Side-chain swaps in a minibinder against a Nostoc methyltransferase

The target is a SAM-dependent methyltransferase from Nostoc: MNDLPEIKDEVCRTALVMATKRAIEADRSDHLFDDPLAAQLAGERGQAWREKWEHEDSDNPLGNTLRVQFVAVRTRFFDDFILSVLPEAKQLVFLGVGLDTRAFRLSFPPQTRLYELDLPELIQYREAILQDKPAKCHRQAIAADLTQPWSHESLISTAMKCDDYCHHF

The starting design is an 81-residue minibinder: MEELKELIEILKKLLDSGPPKAVKDAIRKMIRVAESLLEEYEEIKENEEDEEEKEEELEKVERKMERIEEIIIGFIYSFLF

The two are predicted to dock like this:
Amino acid sequence: MNDLPEIKDEVCRTALVMATKRAIEADRSDHLFDDPLAAQLAGERGQAWREKWEHEDSDNPLGNTLRVQFVAVRTRFFDDFILSVLPEAKQLVFLGVGLDTRAFRLSFPPQTRLYELDLPELIQYREAILQDKPAKCHRQAIAADLTQPWSHESLISTAMKCDDYCHHF
Amino acid sequence: MEELKELIEILKKLLDSGPPKAVKDAIRKMIRVAESLLEEYEEIKENEEDEEEKEEELEKVERKMERIEEIIIGFIYSFLF
Repeated sequence: MNDLPEIKDEVCRTALVMATKRAIEADRSDHLFDDPLAAQLAGERGQAWREKWEHEDSDNPLGNTLRVQFVAVRTRFFDDFILSVLPEAKQLVFLGVGLDTRAFRLSFPPQTRLYELDLPELIQYREAILQDKPAKCHRQAIAADLTQPWSHESLISTAMKCDDYCHHF
Repeated sequence: MEELKELIEILKKLLDSGPPKAVKDAIRKMIRVAESLLEEYEEIKENEEDEEEKEEELEKVERKMERIEEIIIGFIYSFLF
């Protein structure tokens, strides 16, 4: 079994936290969205956080529960939004994609092109898990230094330009 | 179903009360998700011809409607404090 790359950057750690919260929602029988890959992306760190949060909530039931619920609503809200624009949008750019799984769970038109951009550490981690999974669109993961001004020339040489539906940083 | 519609109206009144931007954004997202689920329910009810599939899909959407109701109710209580 292959070892996954380790996430060491604190900025990238947030993506693991978000994936963990989506996994918690996806485990419910009444979940707002299905996300079968979220738990795998969250990994052992995510499982450890989930267990810690469940213990903490025994004393404060609104603390971590509320945070998971807001992520659940936000995730479903943007799922609905993306689906509403897909009939007209042929190309999408997810800037700062993190550990999002929409390419694998939303019903994209088959010719949709999805460009997923994030820092090299996150892209490396993400692709180690997702590269062999069946996507629902033509997706391309692009490692980019999002901490510096976005360069049109750099993205043109490796990806397409953003269209009117996708905004850069 | 009528309970979710009532919760949406309560959320709209809270939105009009002028809460902070982050709270407004949360309320708007909850309303949109709730409205999307109501629309999904009606689409299945009107369009699905197979009664067994129709009942199964309606039950799935009803559970999601109950989920967002629970979230909204919890939010309203937390907002009051």

All structures and binding changes described here are computed predictions, and none has been measured.

Problem: Is predicted binding worse or better with R32E+K64A than with the starting design, the initial reference?

Solution: Worse. On binder helix 2, E32 rests against target F77 as R32 does. On helix 3, K64 hydrogen-bonds to the backbone of target H31, whereas A64 only grazes that loop. Either the lost bond or the charge reversal could be responsible.

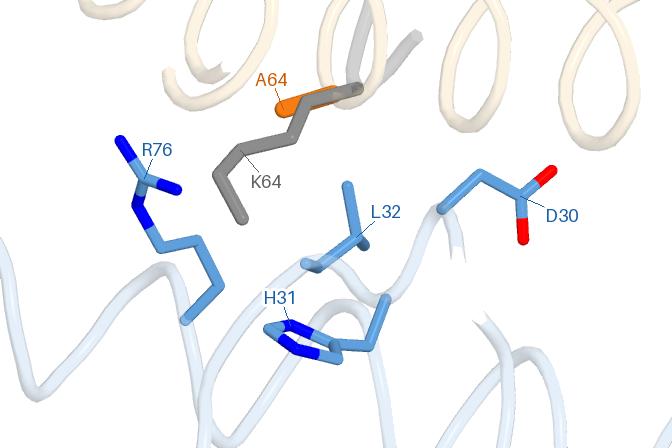
K64A near target D30, H31, L32 and R76, with the old side chain gray, the new one orange and target residues blue. Here and below, any dashes link polar atoms that lie close in one sampled model; the text follows the consensus of the predictions, so the two can differ.

Problem: Would the R67H variant be expected to outcompete the reference for the target?

Solution: No, it would plausibly lose by a wide margin. Binder R67, on helix 3, forms a salt bridge with target E25 and lies against target loop residues R28, D30 and L32, despite sharing R28's charge. With histidine, no reliable bound arrangement emerges. Being shorter and mostly neutral, histidine probably cannot replace that bridge.

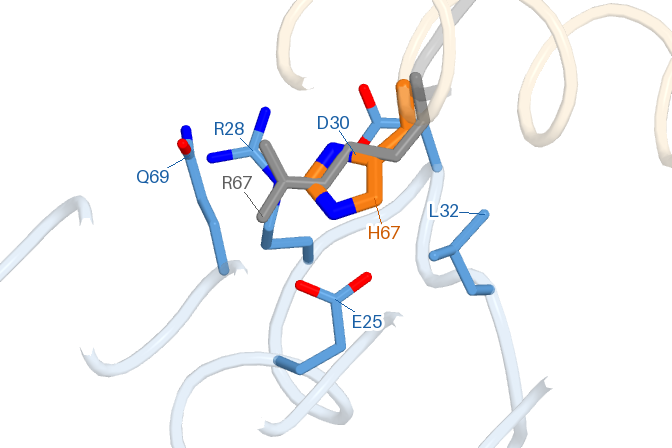
R67H laid onto the reference pose, with target E25, R28, D30 and L32.

Problem: Does the K29M variant represent an improvement in predicted binding?

Solution: Yes, an improvement, and it becomes the reference. Binder K29, on helix 2, lies against target R74, F77 and F78, and M29 keeps the contacts with R74 and F77. An uncharged, flexible side chain probably suits this spot because it covers an aromatic surface without bringing a positive charge near the arginine.

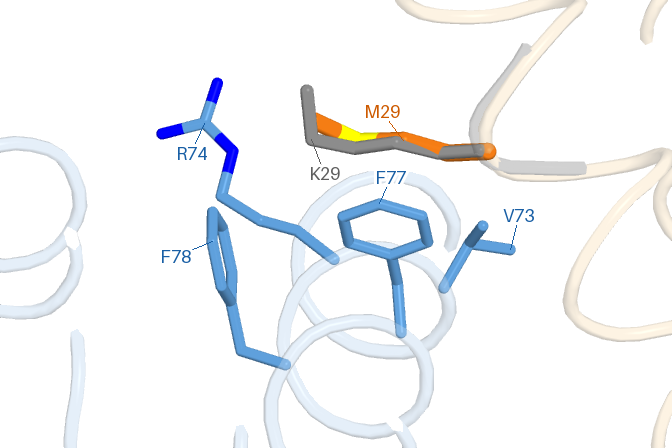
K29M beside target V73, R74, F77 and F78.

Problem: Does E70Y strengthen the binder's modelled hold on the target?

Solution: No, it stays roughly where it is, and the swap is not kept. Binder E70, on helix 3, forms a salt bridge with target R28 but also sits near the negative target D30. Y70 merely brushes target Q69. Losing an attraction and a repulsion together may even out.

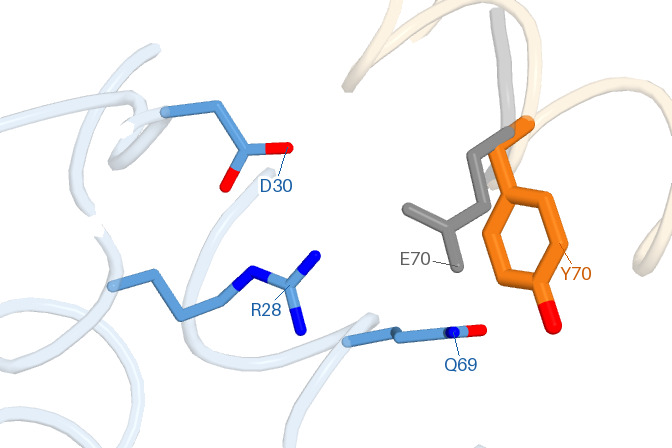
E70Y with target R28, D30 and Q69.

Problem: Is the A26L+V33L variant predicted to strengthen or weaken binding?

Solution: To weaken it greatly. On binder helix 2, position 26 touches target F70 either way. Binder V33 sits against target R76 and F77, while L33 trades F77 for target L32. Binder F75 gains contact with target F70, but binder S36 loses its hydrogen bond to target D80, binder E40 its salt bridge to target R76, and binder I68 its contact with target L32. Leucine may be too bulky at 33, though A26L could contribute.

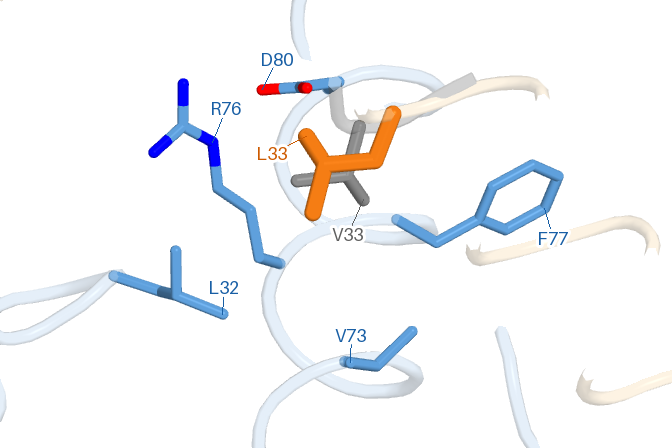
V33L among target L32, V73, R76, F77 and D80.

Problem: In short, what is the expected effect of V33A on binding?

Solution: It is expected to diminish binding sharply. Where binder V33 nestles against target R76 and F77, A33 only skims target R76 and D80. The binder shifts, and its I68 leaves target L32. This lone swap suggests that valine's branched side chain fills a space needed to seat helix 2.

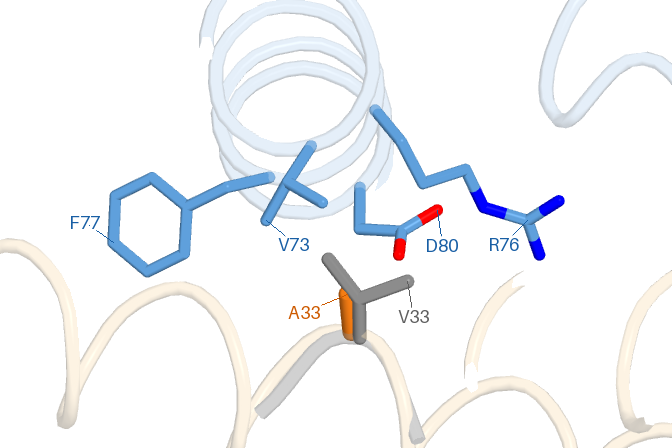
V33A with target V73, R76, F77 and D80.

Problem: Is computed binding worse or better with L37M+I71M?

Solution: Worse. On binder helix 2, M37 settles against target L32, which L37 hardly reaches. On helix 3, M71 keeps isoleucine's contacts with target Q69 and V73 and adds L32, T65 and A72. Binder R67 and E70 gain hydrogen bonds to target T65, and E70 also meets target L62. These added contacts do not explain the decline, though holding flexible methionines in place may carry a cost.

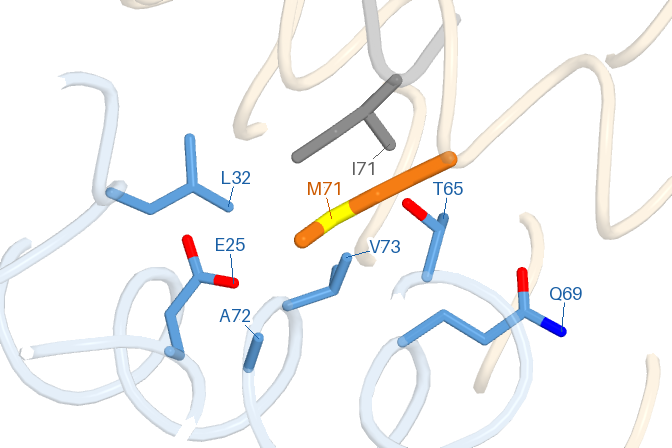
I71M among target L32, T65, Q69, A72 and V73.

Problem: Would the I68L+S78E variant be predicted to outcompete the reference?

Solution: Yes, plausibly it would, and both helix 3 swaps join K29M in the reference. Binder I68 presses on target L32, whereas L68 only grazes L32 and V73. Binder S78 lightly touches target L62 and L66, and E78 just L62. Binder M30 also loses its packing against target V73, and binder E70 its salt bridge to target R28. The contacts do not account for the gain. Leucine and glutamate generally favor helices more than the residues they replace, which might help, but neither swap can be credited alone.

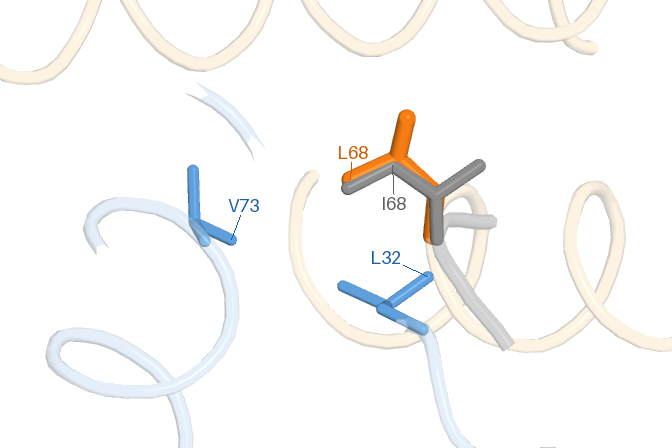
I68L beside target L32 and V73.

Problem: Does the L68I+I71V variant represent an improvement in modelled binding?

Solution: No, a regression. Binder I68 regains target L32, binder M30 regains target V73, and binder E70 again pairs with target R28. Binder V71 still meets target Q69 and V73, but with a smaller side chain. Thinner packing there, the reversal at 68, or both may outweigh the recovered contacts.

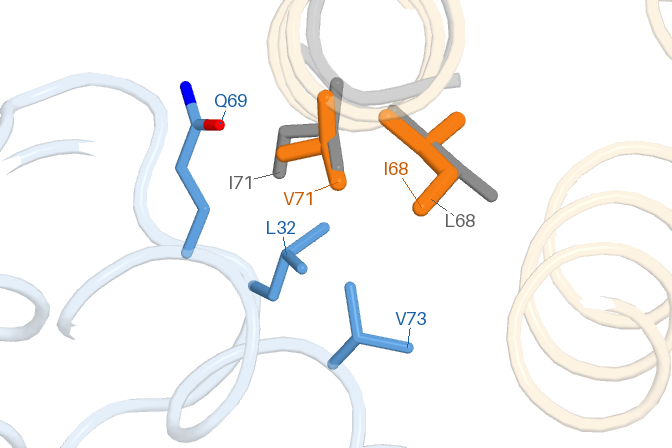
L68I+I71V with target L32, Q69 and V73.

Problem: Does R67H strengthen the predicted hold on the target when the reference carries K29M+I68L+S78E?

Solution: No, the predicted hold gets far weaker. Binder R67 still bridges to target E25 and lies along target R28, D30 and L32, and the histidine variant again cannot be placed with confidence. The swaps elsewhere apparently do not relieve the dependence on this arginine.

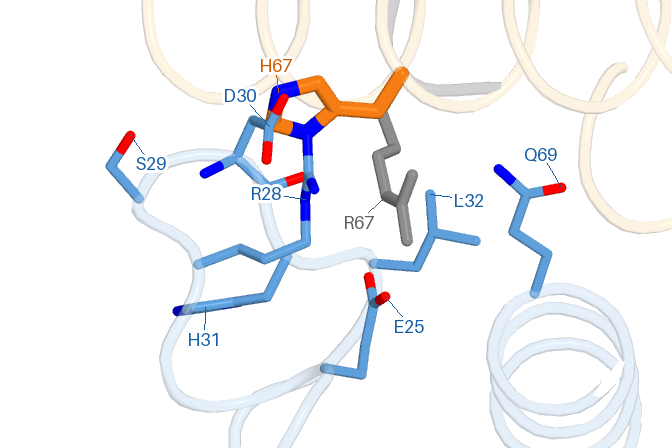
R67H overlaid on the reference pose, near target E25, R28, D30 and L32.

Problem: Is the R63Q+I71M variant predicted to strengthen or weaken binding?

Solution: To weaken it severely. In the reference, binder R63 on helix 3 just reaches target S29 and D30, and binder I71 rests on target Q69 and V73. The variant yields no dependable complex. I71M also appears in an earlier losing variant, which casts suspicion on it, but removing a positive charge near target D30 may matter too.

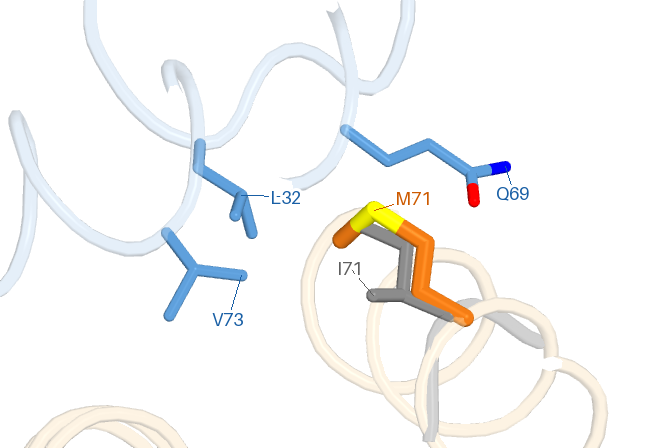
I71M laid onto the reference pose, with target L32, Q69 and V73.

Problem: Briefly, what effect is L37E+R67Y expected to have on binding?

Solution: It is expected to diminish binding greatly. Binder L37 has only glancing contact with target R76, while binder R67 holds target E25 and the nearby loop. The variant has no convincing position on the target. Tyrosine cannot form arginine's salt bridge, which fits the histidine results, although the share due to L37E is unknown.

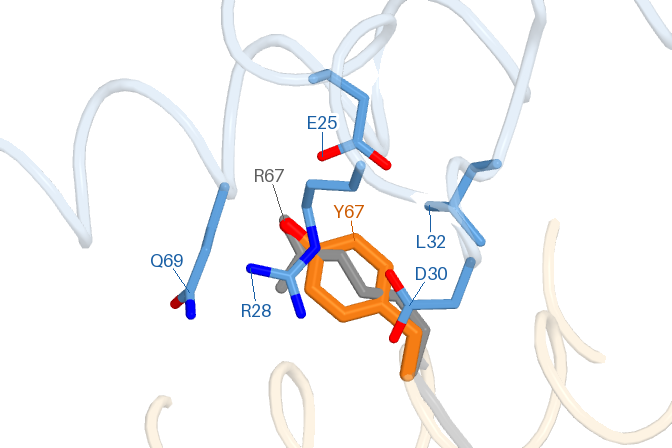
R67Y superimposed on the reference pose, with target E25, R28, D30 and L32.

Problem: Is predicted binding worse or better with L37P+L68K?

Solution: Far worse. Binder L37 only brushes target R76, and binder L68 target L32 and V73, yet replacing both leaves no trustworthy bound structure. Proline may disrupt helix 2, and lysine may bring a charge into nonpolar surroundings.

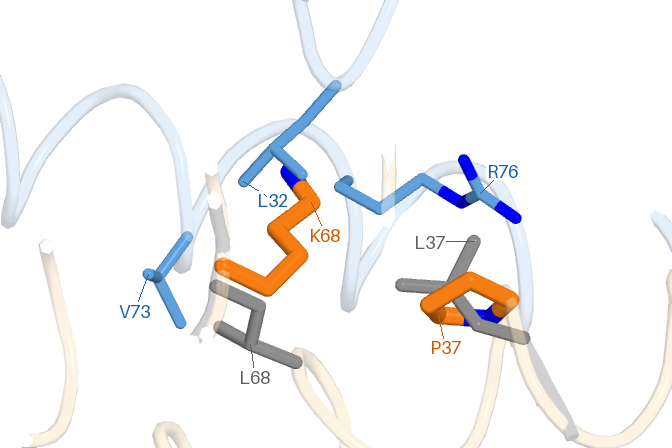
L37P+L68K laid onto the reference pose, with target L32, V73 and R76.

Problem: Would the R63A+R67E variant be expected to outcompete the reference?

Solution: No, it would plausibly lose heavily. Binder R63 borders target S29 and D30, and binder R67 pairs with target E25. Without them, the binder's placement is uncertain. Glutamate at 67 would face the acidic target E25 and D30, so repulsion is a likely contributor.

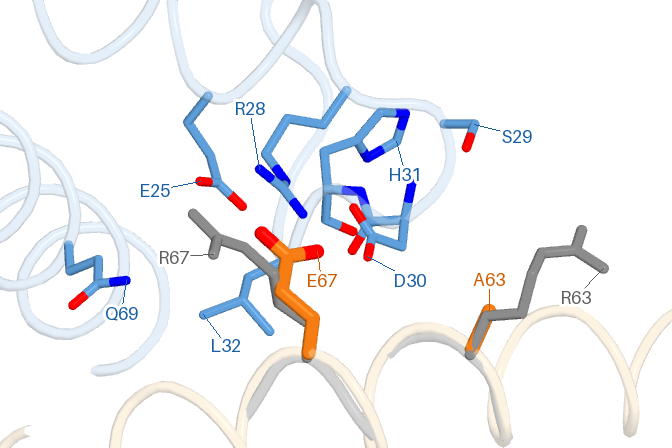
R63A+R67E overlaid on the reference pose, with target E25, R28, S29, D30 and L32.

Problem: Does the F79V variant represent an improvement in computed binding?

Solution: No, it is neither better nor worse, and F79 stays. Neither phenylalanine nor valine at this position on binder helix 3 makes lasting contact with the target, which probably explains the indifference.

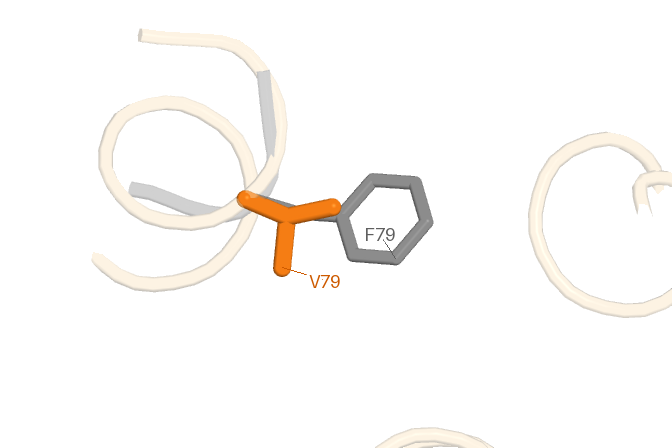
F79V, with no target residue close enough to be drawn.

Problem: Does A26I+E40K strengthen the binder's modelled grip on the target?

Solution: No, it stays about the same, and the reference is unchanged. Binder I26 touches target F70 as A26 does. Binder E40 forms a salt bridge with target R76, while K40 finds no steady partner. Either that bridge contributes little or the larger side chain at 26 offsets its loss.

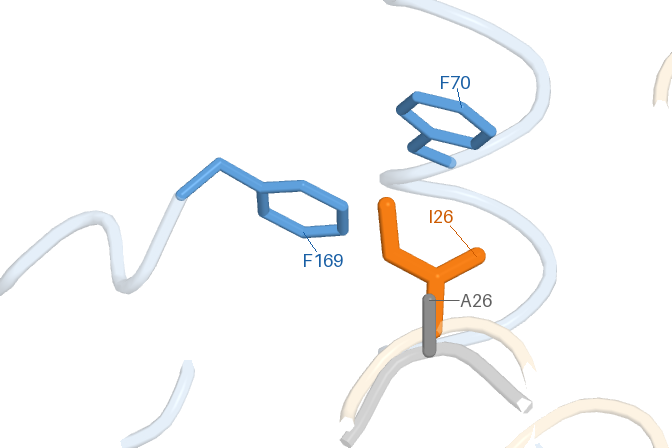
A26I beside target F70 and F169.

Problem: Is the M29F+M30W variant predicted to strengthen or weaken binding?

Solution: To weaken it greatly. Binder M29 fits against target R74 and F77, and binder M30 lightly touches target V73. With both aromatic replacements, no reliable complex is found. Large, rigid rings may crowd helix 2 away from the target, though either swap could be the cause.

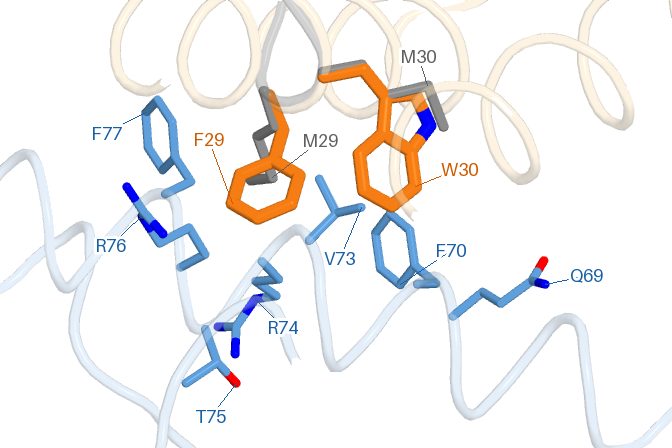
M29F+M30W laid onto the reference pose, with target F70, V73, R74 and F77.

The best design overall carries K29M+I68L+S78E, has a confidently modelled interface and is predicted to bind better than the start: MEELKELIEILKKLLDSGPPKAVKDAIRMMIRVAESLLEEYEEIKENEEDEEEKEEELEKVERKMERLEEIIIGFIYEFLF

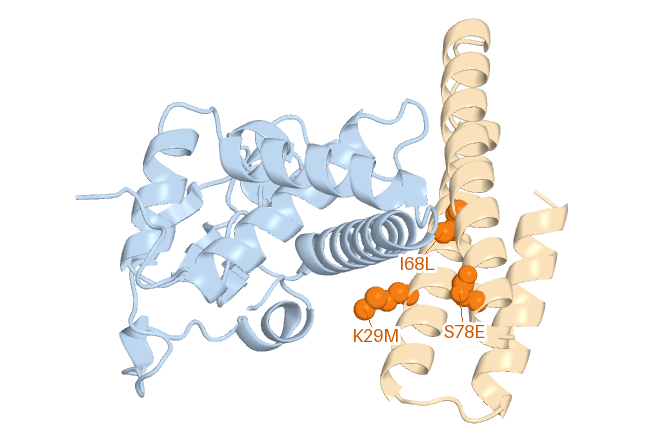
The whole final complex, with the target pale blue, the binder pale orange and the side chains that differ from the start as orange spheres.

The predictions favor a binder that lays modestly sized nonpolar side chains along the target helix running through Q69 to D80. On binder helix 2, that means methionine over lysine at 29, against target R74 and F77, and valine at 33, against target R76 and F77. Around them, binder A26 meets target F70, binder R32 rests on target F77, and binder S36 and E40 make polar links to target D80 and R76, respectively. On helix 3, the predictions favor arginine at 67 to reach target E25 and the adjoining loop. They also favor isoleucine at 71, against target Q69 and V73, and the binder pair L68 and E78, although these positions are only tested in combined swaps.

Binder positions 70 and 79 tolerate the swaps tried, as do 26 and 40 when changed together. The predictions argue against replacing binder R67 or shrinking V33 and, less directly, against extra bulk at 33, paired aromatics at 29 and 30, and proline at 37 combined with lysine at 68. Added contacts alone are a poor guide to predicted binding on this target.